A nanobody against a Streptomyces STAS domain protein

The surface this nanobody covers on its target, a STAS domain-containing protein from Streptomyces, is mostly helical, with exposed hydrophobic side chains among polar and charged ones. All structures here are predicted, and every effect on binding is computed from them rather than measured.

Target: MTERPESSVSTRHDTAADLSVTHRGPVPVVAAAGSLDADNVDELQTALADACASGAAADPSAPFGPRVRTVLDLSGLHFADSSVLHVLLESQRQHRATGKQLVVCGPFRPVVHRLFDVTGTAEFFDLSEDLETALSAAR

Starting nanobody: QVQLQESGGGLVQPGGSLRLSCAASGSITDNHIVGWYRQAPGKQREPVAISLDESATGYAEPVKGRFTISRDNAQNKVYLQMNSLKPEDTAVYYCWLYDLDTEERSWGQGTQVTVSS

This is the structural model for those sequences.
């Protein structure tokens, strides 16, 4: 017999964020859905660091072609707080240190778009309106 | 209610360096985003650099590689080291702070930087 307090209710805690990693050709795509905050954002940081390390090396013989990139797809996020900004800046720094680019794409839900706006951080990132634009070679 | 006061501006020749300081009247913590904006005559205020904490920083493209933001939370100071200055960097430079808990932004009074040959 299980003793349980008569007022206990189980909650589903593991669905706060859902991360997946796929590839579009040589481009790693990290997709995040649900909610990101300080409790789970380290998983995102790990996924982006792994994508940066395992992606194709920058090709110095092709300096005018599109950069080697990782795409972070935030179109599935319903909530994000400032802890996401820390991960984005650190991941951007790591990518740039190896000649790579982090591109962050929407479409952003209003609360996510507002996070970039009110904190004044939008201009510090490479933001794209959607995944197809982020994957474009036109850079 | 954090009040901010910049110092360290002045006249410098192209290629020179300046270090701006910003003193806060209250505590700077990891719940504060701090940064620098600038405004040239006849132009809109534009972002320069941002610091989310002592290690997480970002820069606008025109200054990347030349400017470095730093902060000293223990002394309630924010700095902007500006190297390889160009005439295009001439502006009033403003320190700012965004408090993540109160959602309030504070601005300094500004310090003039003039880069002239």
């Amino acid at each position: 017999m299980t003793e349980r307090p008569e007022s206990s209710v189980s909650t589903r805690h593991d669905t706060a964020a859902d991360l997946s990693v796929t590839h579009r050709g040589p481009v790693p795509v990290v997709a995040a859905a649900g909610s990101l905050d300080a409790d789970n954002v380290d998983e995102l940081q790990t996924a982006l660091a792994d994508a940066c390390a395992s992606g194709a090396a920058a090709d110095p013989s092709a300096p005018f072609g599109p950069r080697v990139r990782t795409v972070l797809d935030l179109s599935g996020l319903h909530f994000a707080d400032s802890s996401v900004l820390h991960v984005l800046l650190e991941s951007q720094r790591q990518h740039r240190a190896t000649g790579k680019q982090l591109v962050v794409c929407g479409p952003f839900r209003p609360v996510v778009h507002r996070l970039f706006d009110v904190t004044g951080t939008a201009e510090f990132f490479d933001l794209s309106e959607d995944l197809e634009t982020a994957l474009s070679a036109a850079r | 209610q954090v009040q901010l006061q910049e110092s360290g501006g002045g006249l410098v020749q192209p290629g020179g360096s300046l270090r701006l300081s910003c003193a806060a009247s209250g505590s700077i913590t990891d719940n504060h985003i701090v940064g620098w904006y600038r405004q040239a005559p006849g132009k809109q205020r534009e972002p320069v650099a941002i610091s989310l904490d002592e290690s997480a920083t970002g820069y606008a493209e025109p200054v990347k590689g030349r400017f470095t933001i730093s902060r000293d939370n223990a002394q309630n100071k924010v700095y902007l080291q500006m190297n390889s200055l160009k005439p295009e960097d001439t502006a009033v430079y403003y320190c700012w702070l965004y408090d993540l808990d109160t959602e309030e932004r504070s601005w300094g009074q500004g310090t003039q930087v003039t880069v002239s040959s």

Numbering is sequential along each chain, not by an antibody scheme. At the start, the binder's CDR2 rests L52 against target L85, H86 and L89, and its D53 hydrogen-bonds to H86. Binder P47 and I50 cover target F124, binder I33 meets target T119, and binder E61 forms a salt bridge with target R96. Each design is made from the best so far, the template, and compared with it.

Is binding gained or reduced with L52->H in CDR2? Neither; it is predicted to stay about the same. Histidine keeps leucine's contacts with target L85 and H86, gives up L89, and settles against S82, hydrogen-bonding to its backbone. Binder A56 also meets target H86. Gains and losses seem to cancel, and the template keeps leucine.

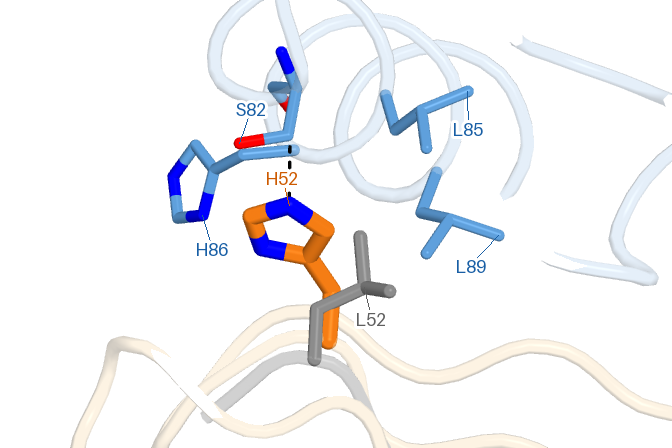
L52->H, with the old side chain gray, the new one orange, and target S82, L85, H86 and L89 blue. These views use one predicted model apiece and draw its polar contacts as dashes; the discussion ignores those that don't recur across predictions.

What is the verdict on L100->N in CDR3: tighter, looser or the same? About the same, by prediction. Leucine lies against target S82, whereas asparagine only grazes target T119, and binder A56 again meets target H86. The leucine contact appears dispensable, but the template stands.

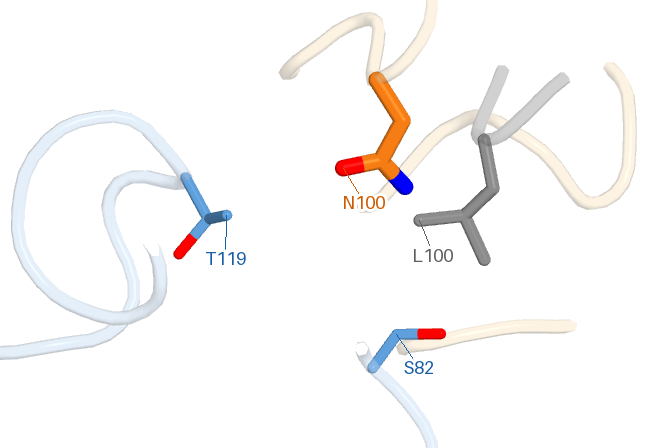
L100->N with target S82 and T119.

What do Y59->L in CDR2 and W96->N in CDR3 do together? They enhance predicted binding, and both enter the template. Tyrosine only brushes target F124, and leucine brushes target F124 and R96. Tryptophan hardly reaches target T119, and asparagine has no lasting contact. Such faint contacts don't explain the gain, and neither replacement can be credited alone.

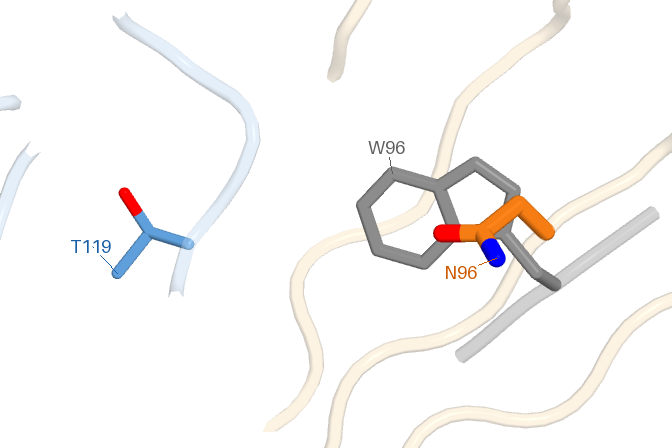
W96->N with target T119.

Is binding gained or reduced with I50->T in CDR2 plus Y98->N in CDR3? Greatly reduced, the prediction says. In the template, I50 presses on target T121 and F124, and Y98 on target V118 and T119. The new design has no reliable placement on the target. Shedding hydrophobic surface may be the cause, but this pair cannot tell us at which position.

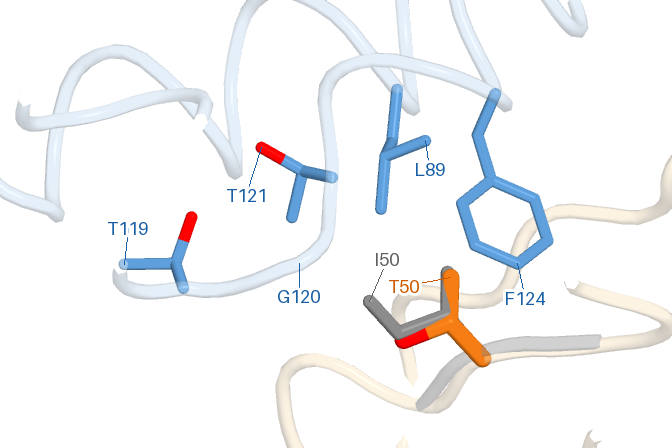
I50->T laid onto the template's pose, with target L89, T119, T121 and F124.

Does E104->T in CDR3 make binding tighter, looser or the same? Much the same in the model. Neither side chain holds a steady contact with the target, and binder Y98 slips off target T119 at no evident cost. The template keeps glutamate.

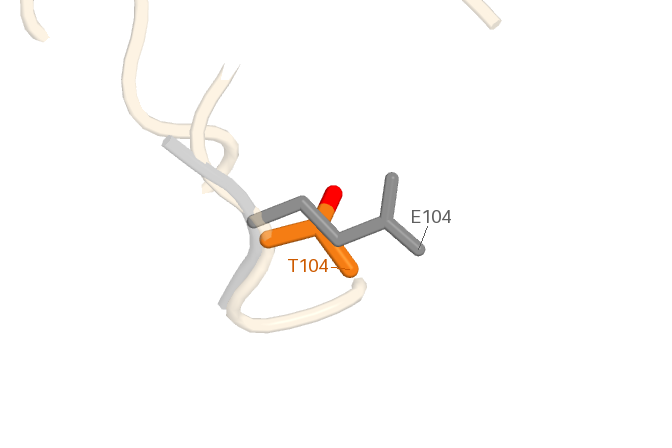
E104->T, with no target residue near enough to draw.

What happens to binding with I33->V in CDR1 and L52->Y in CDR2? It is predicted to be badly impaired. The template's I33 sits on target T119 and its L52 on target L85, H86 and L89, but the new complex is too uncertain to read contacts from. Tyrosine may be too bulky for leucine's place, though the pair alone cannot establish that.

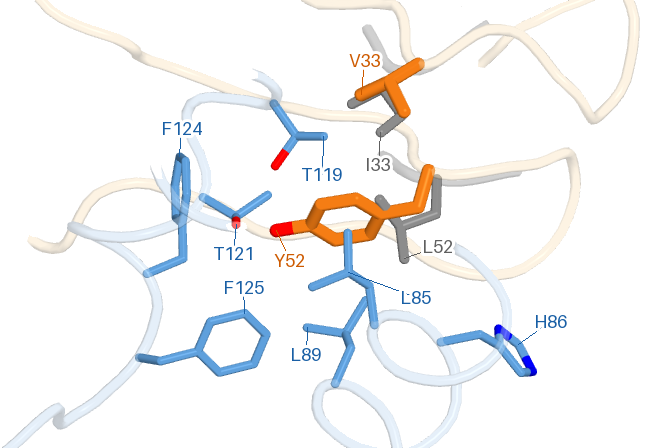
L52->Y and I33->V, with target residues including L85, H86, L89 and T119.

Is binding gained or reduced with L100->D and R105->Y, both in CDR3? Reduced, as computed. Aspartate swaps leucine's packing on target S82 for a hydrogen bond. Tyrosine retains arginine's hydrogen bonds to the backbone of target V118 and T119, lies against both, and also bonds to the backbone of G120. These richer contacts don't explain the loss; the loop's shift toward negative charge may matter.

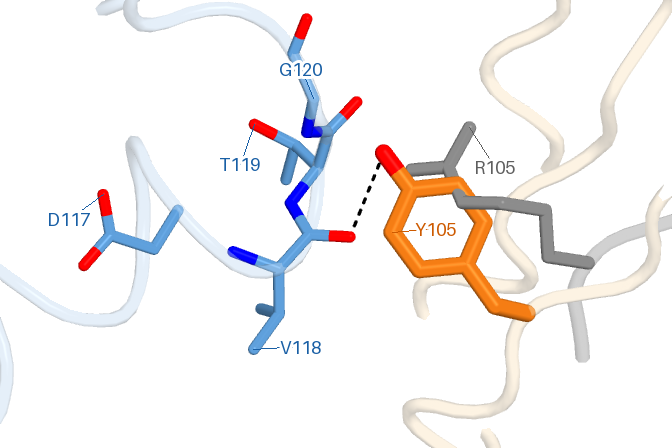
R105->Y with target D117, V118, T119 and G120.

And the verdict on Y98->N alone: tighter, looser or the same? Tighter, by prediction, and it joins the template. Where tyrosine lies across target V118 and T119, asparagine stays against T119 and hydrogen-bonds to its backbone, a job that suits a short amide. Elsewhere, binder Y37 meets target F124, binder L59 and K64 form hydrogen bonds with target R96, and K64's like-charge approach to that arginine disappears. Binder R105 loses its bond to target V118. The benefit may therefore be spread across the interface. It also points to I50->T, alone or in combination, as the trouble in the earlier pair.

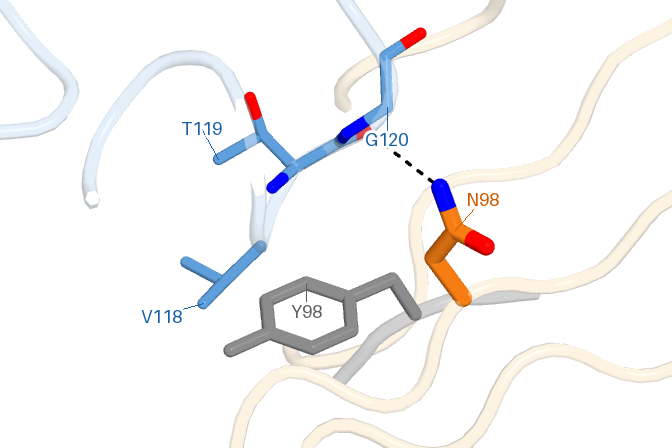
Y98->N with target V118, T119 and G120.

How do I33->Q in CDR1 and A56->N in CDR2 affect binding? They severely impair it in the model. Isoleucine on target T119 and alanine on target H86 both give way to polar amides, and no trustworthy arrangement of the complex emerges. Either nonpolar contact, or both, may be needed.

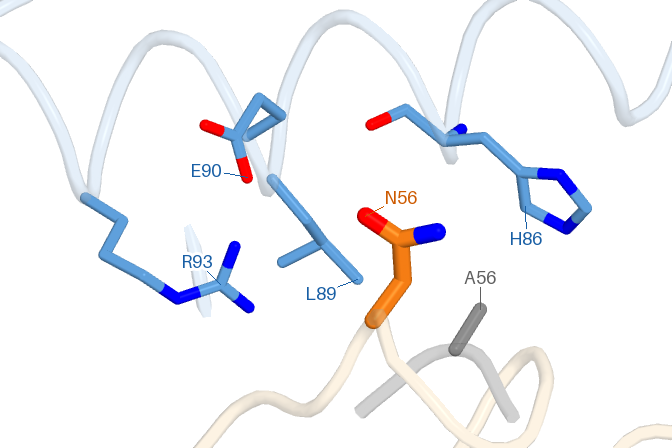
A56->N with target H86, L89, E90 and R93.

Is binding gained or reduced with G58->M in CDR2? Predicted binding is sharply reduced. Glycine scarcely meets target L89, while methionine reaches L89, F124 and F125. However, binder Y37 leaves target F124, binder A56 leaves target H86, and binder L59 loses its backbone hydrogen bond to target R96. The long side chain plausibly wins its own contacts by displacing others.

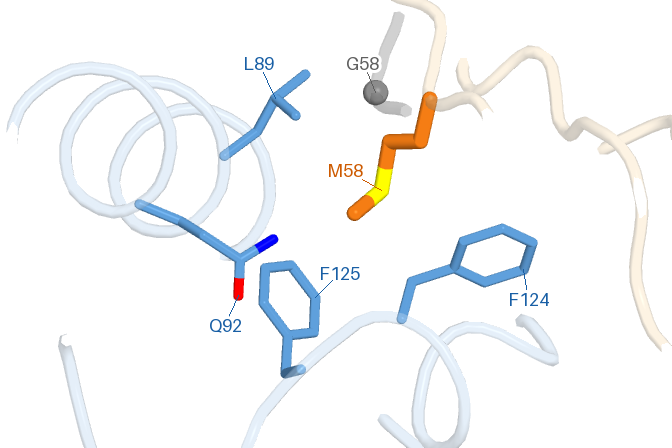
G58->M with target L89, Q92, F124 and F125.

Tighter, looser or the same with D53->G in CDR2? Looser, the model says. Aspartate's hydrogen bond to target H86 goes, and glycine only skims that residue. Binder A56 gains target L89, but binder Y37 leaves target F124, and binder K64 trades its hydrogen bond with target R96 for a like-charge encounter. The missing bond to H86 is a likely contributor.

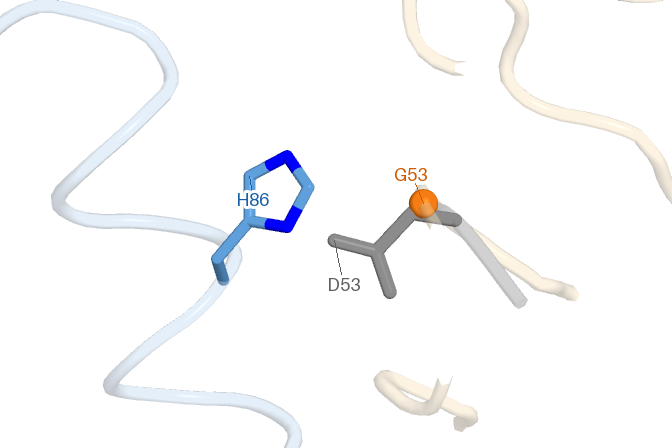
D53->G with target H86, the old binder laid onto the new pose.

What does A56->L in CDR2 do to binding? It is predicted to impair it heavily. Leucine touches target H86 just as alanine does, yet binder Y37 comes off target F124 and binder K64 loses its bond to the backbone of target R96. The extra bulk probably shifts the binder, suggesting room for only a small residue.

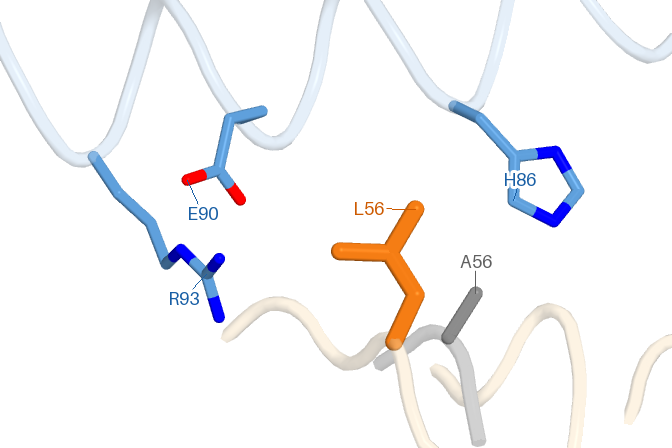
A56->L with target H86, E90 and R93.

Is binding gained or reduced with D53->L? Reduced, and by a large predicted margin. Leucine leans on target H86 but cannot hydrogen-bond to it as aspartate does. Since glycine and leucine both lose that bond and both fare worse, the histidine seems to want a polar partner here.

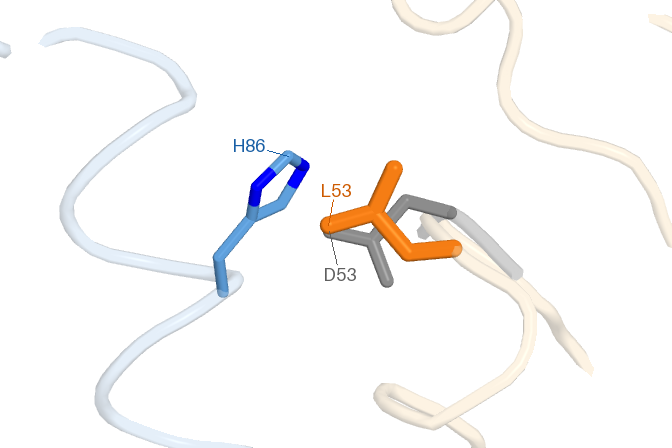
D53->L with target H86, the old binder laid onto the new pose.

What is the verdict on I33->V by itself: tighter, looser or the same? Tighter, as computed, and valine enters the template. Both side chains rest on target T119, so the contacts don't explain the gain; the shorter one may simply fit more comfortably. Although the template has since changed, this casts suspicion on L52->Y in the earlier pairing.

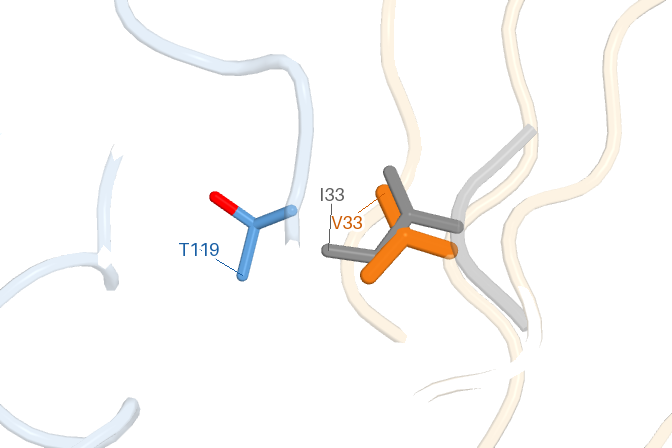
I33->V with target T119.

What does S55->T in CDR2 do to binding? It leaves predicted binding essentially unchanged. Neither serine nor threonine engages the target consistently, and binder E61 stops packing against target R96 without clear penalty. Serine stays.

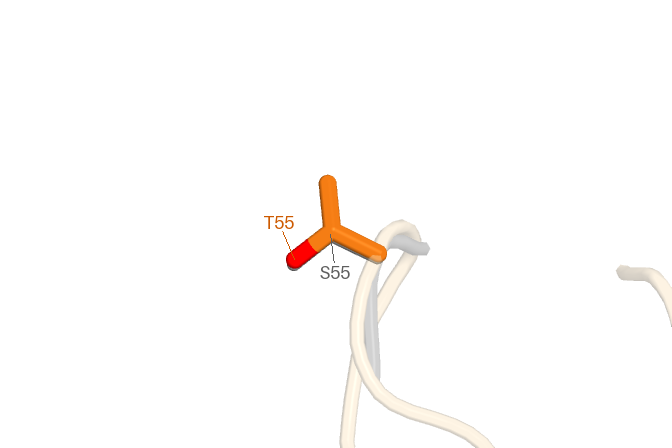
S55->T, with no target residue near enough to draw.

Is binding gained or reduced with L52->Q? Strongly reduced in the prediction. Glutamine keeps target L85 and picks up S82, but abandons H86 and L89. Binder A56 gains target L89, while binder E61 loses its salt bridge to target R67 and its packing on target R96, and binder K64 loses its hydrogen bond to that residue. The tolerated histidine retains target H86, so that contact may be part of the difference.

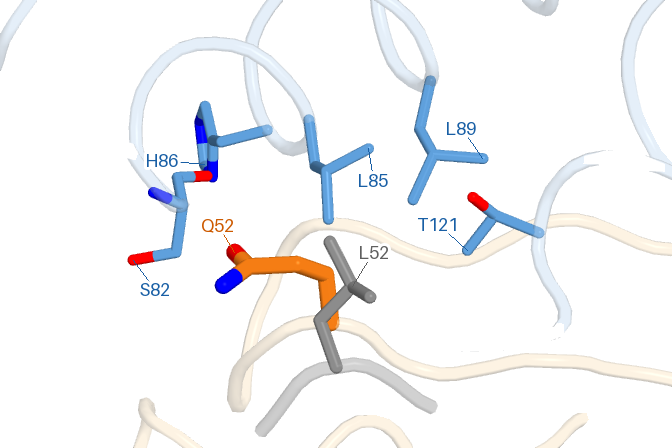
L52->Q with target S82, L85, H86, L89 and T121.

The best design overall carries I33->V, Y59->L, W96->N and Y98->N. It is predicted to bind far better than the start, with a confidently modelled interface.

Final nanobody: QVQLQESGGGLVQPGGSLRLSCAASGSITDNHVVGWYRQAPGKQREPVAISLDESATGLAEPVKGRFTISRDNAQNKVYLQMNSLKPEDTAVYYCNLNDLDTEERSWGQGTQVTVSS

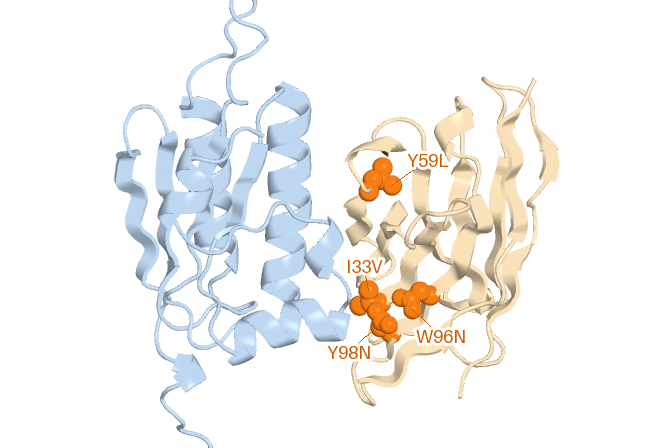
The whole final complex, target pale blue and binder pale orange, with side chains that differ from the start as orange spheres.

So what does this target want? Around target L85, H86 and L89, the predictions favor a closely fitted CDR2, with leucine or histidine at 52, a hydrogen-bonding aspartate at 53, a small alanine at 56 and glycine at 58. Over target F124, they favor keeping the hydrophobic cover of binder Y37, P47 and I50. At target T119, they prefer a compact valine at binder position 33 and an asparagine at 98 that bonds to the target's backbone. Polar contacts complete the modelled interface: binder E61 and E103 pair with target R67 and R114 respectively, while binder L59 and K64 hydrogen-bond to target R96.

The predictions disfavor bulk at binder positions 56 and 58, loss of the hydrogen bond at 53, and glutamine at 52, and probably also tyrosine at 52 and threonine at 50. Positions 55 and 104, which make no steady contact, accept threonine without benefit. On this surface, they tend to favor compact side chains that preserve the surrounding contacts over large ones that add their own.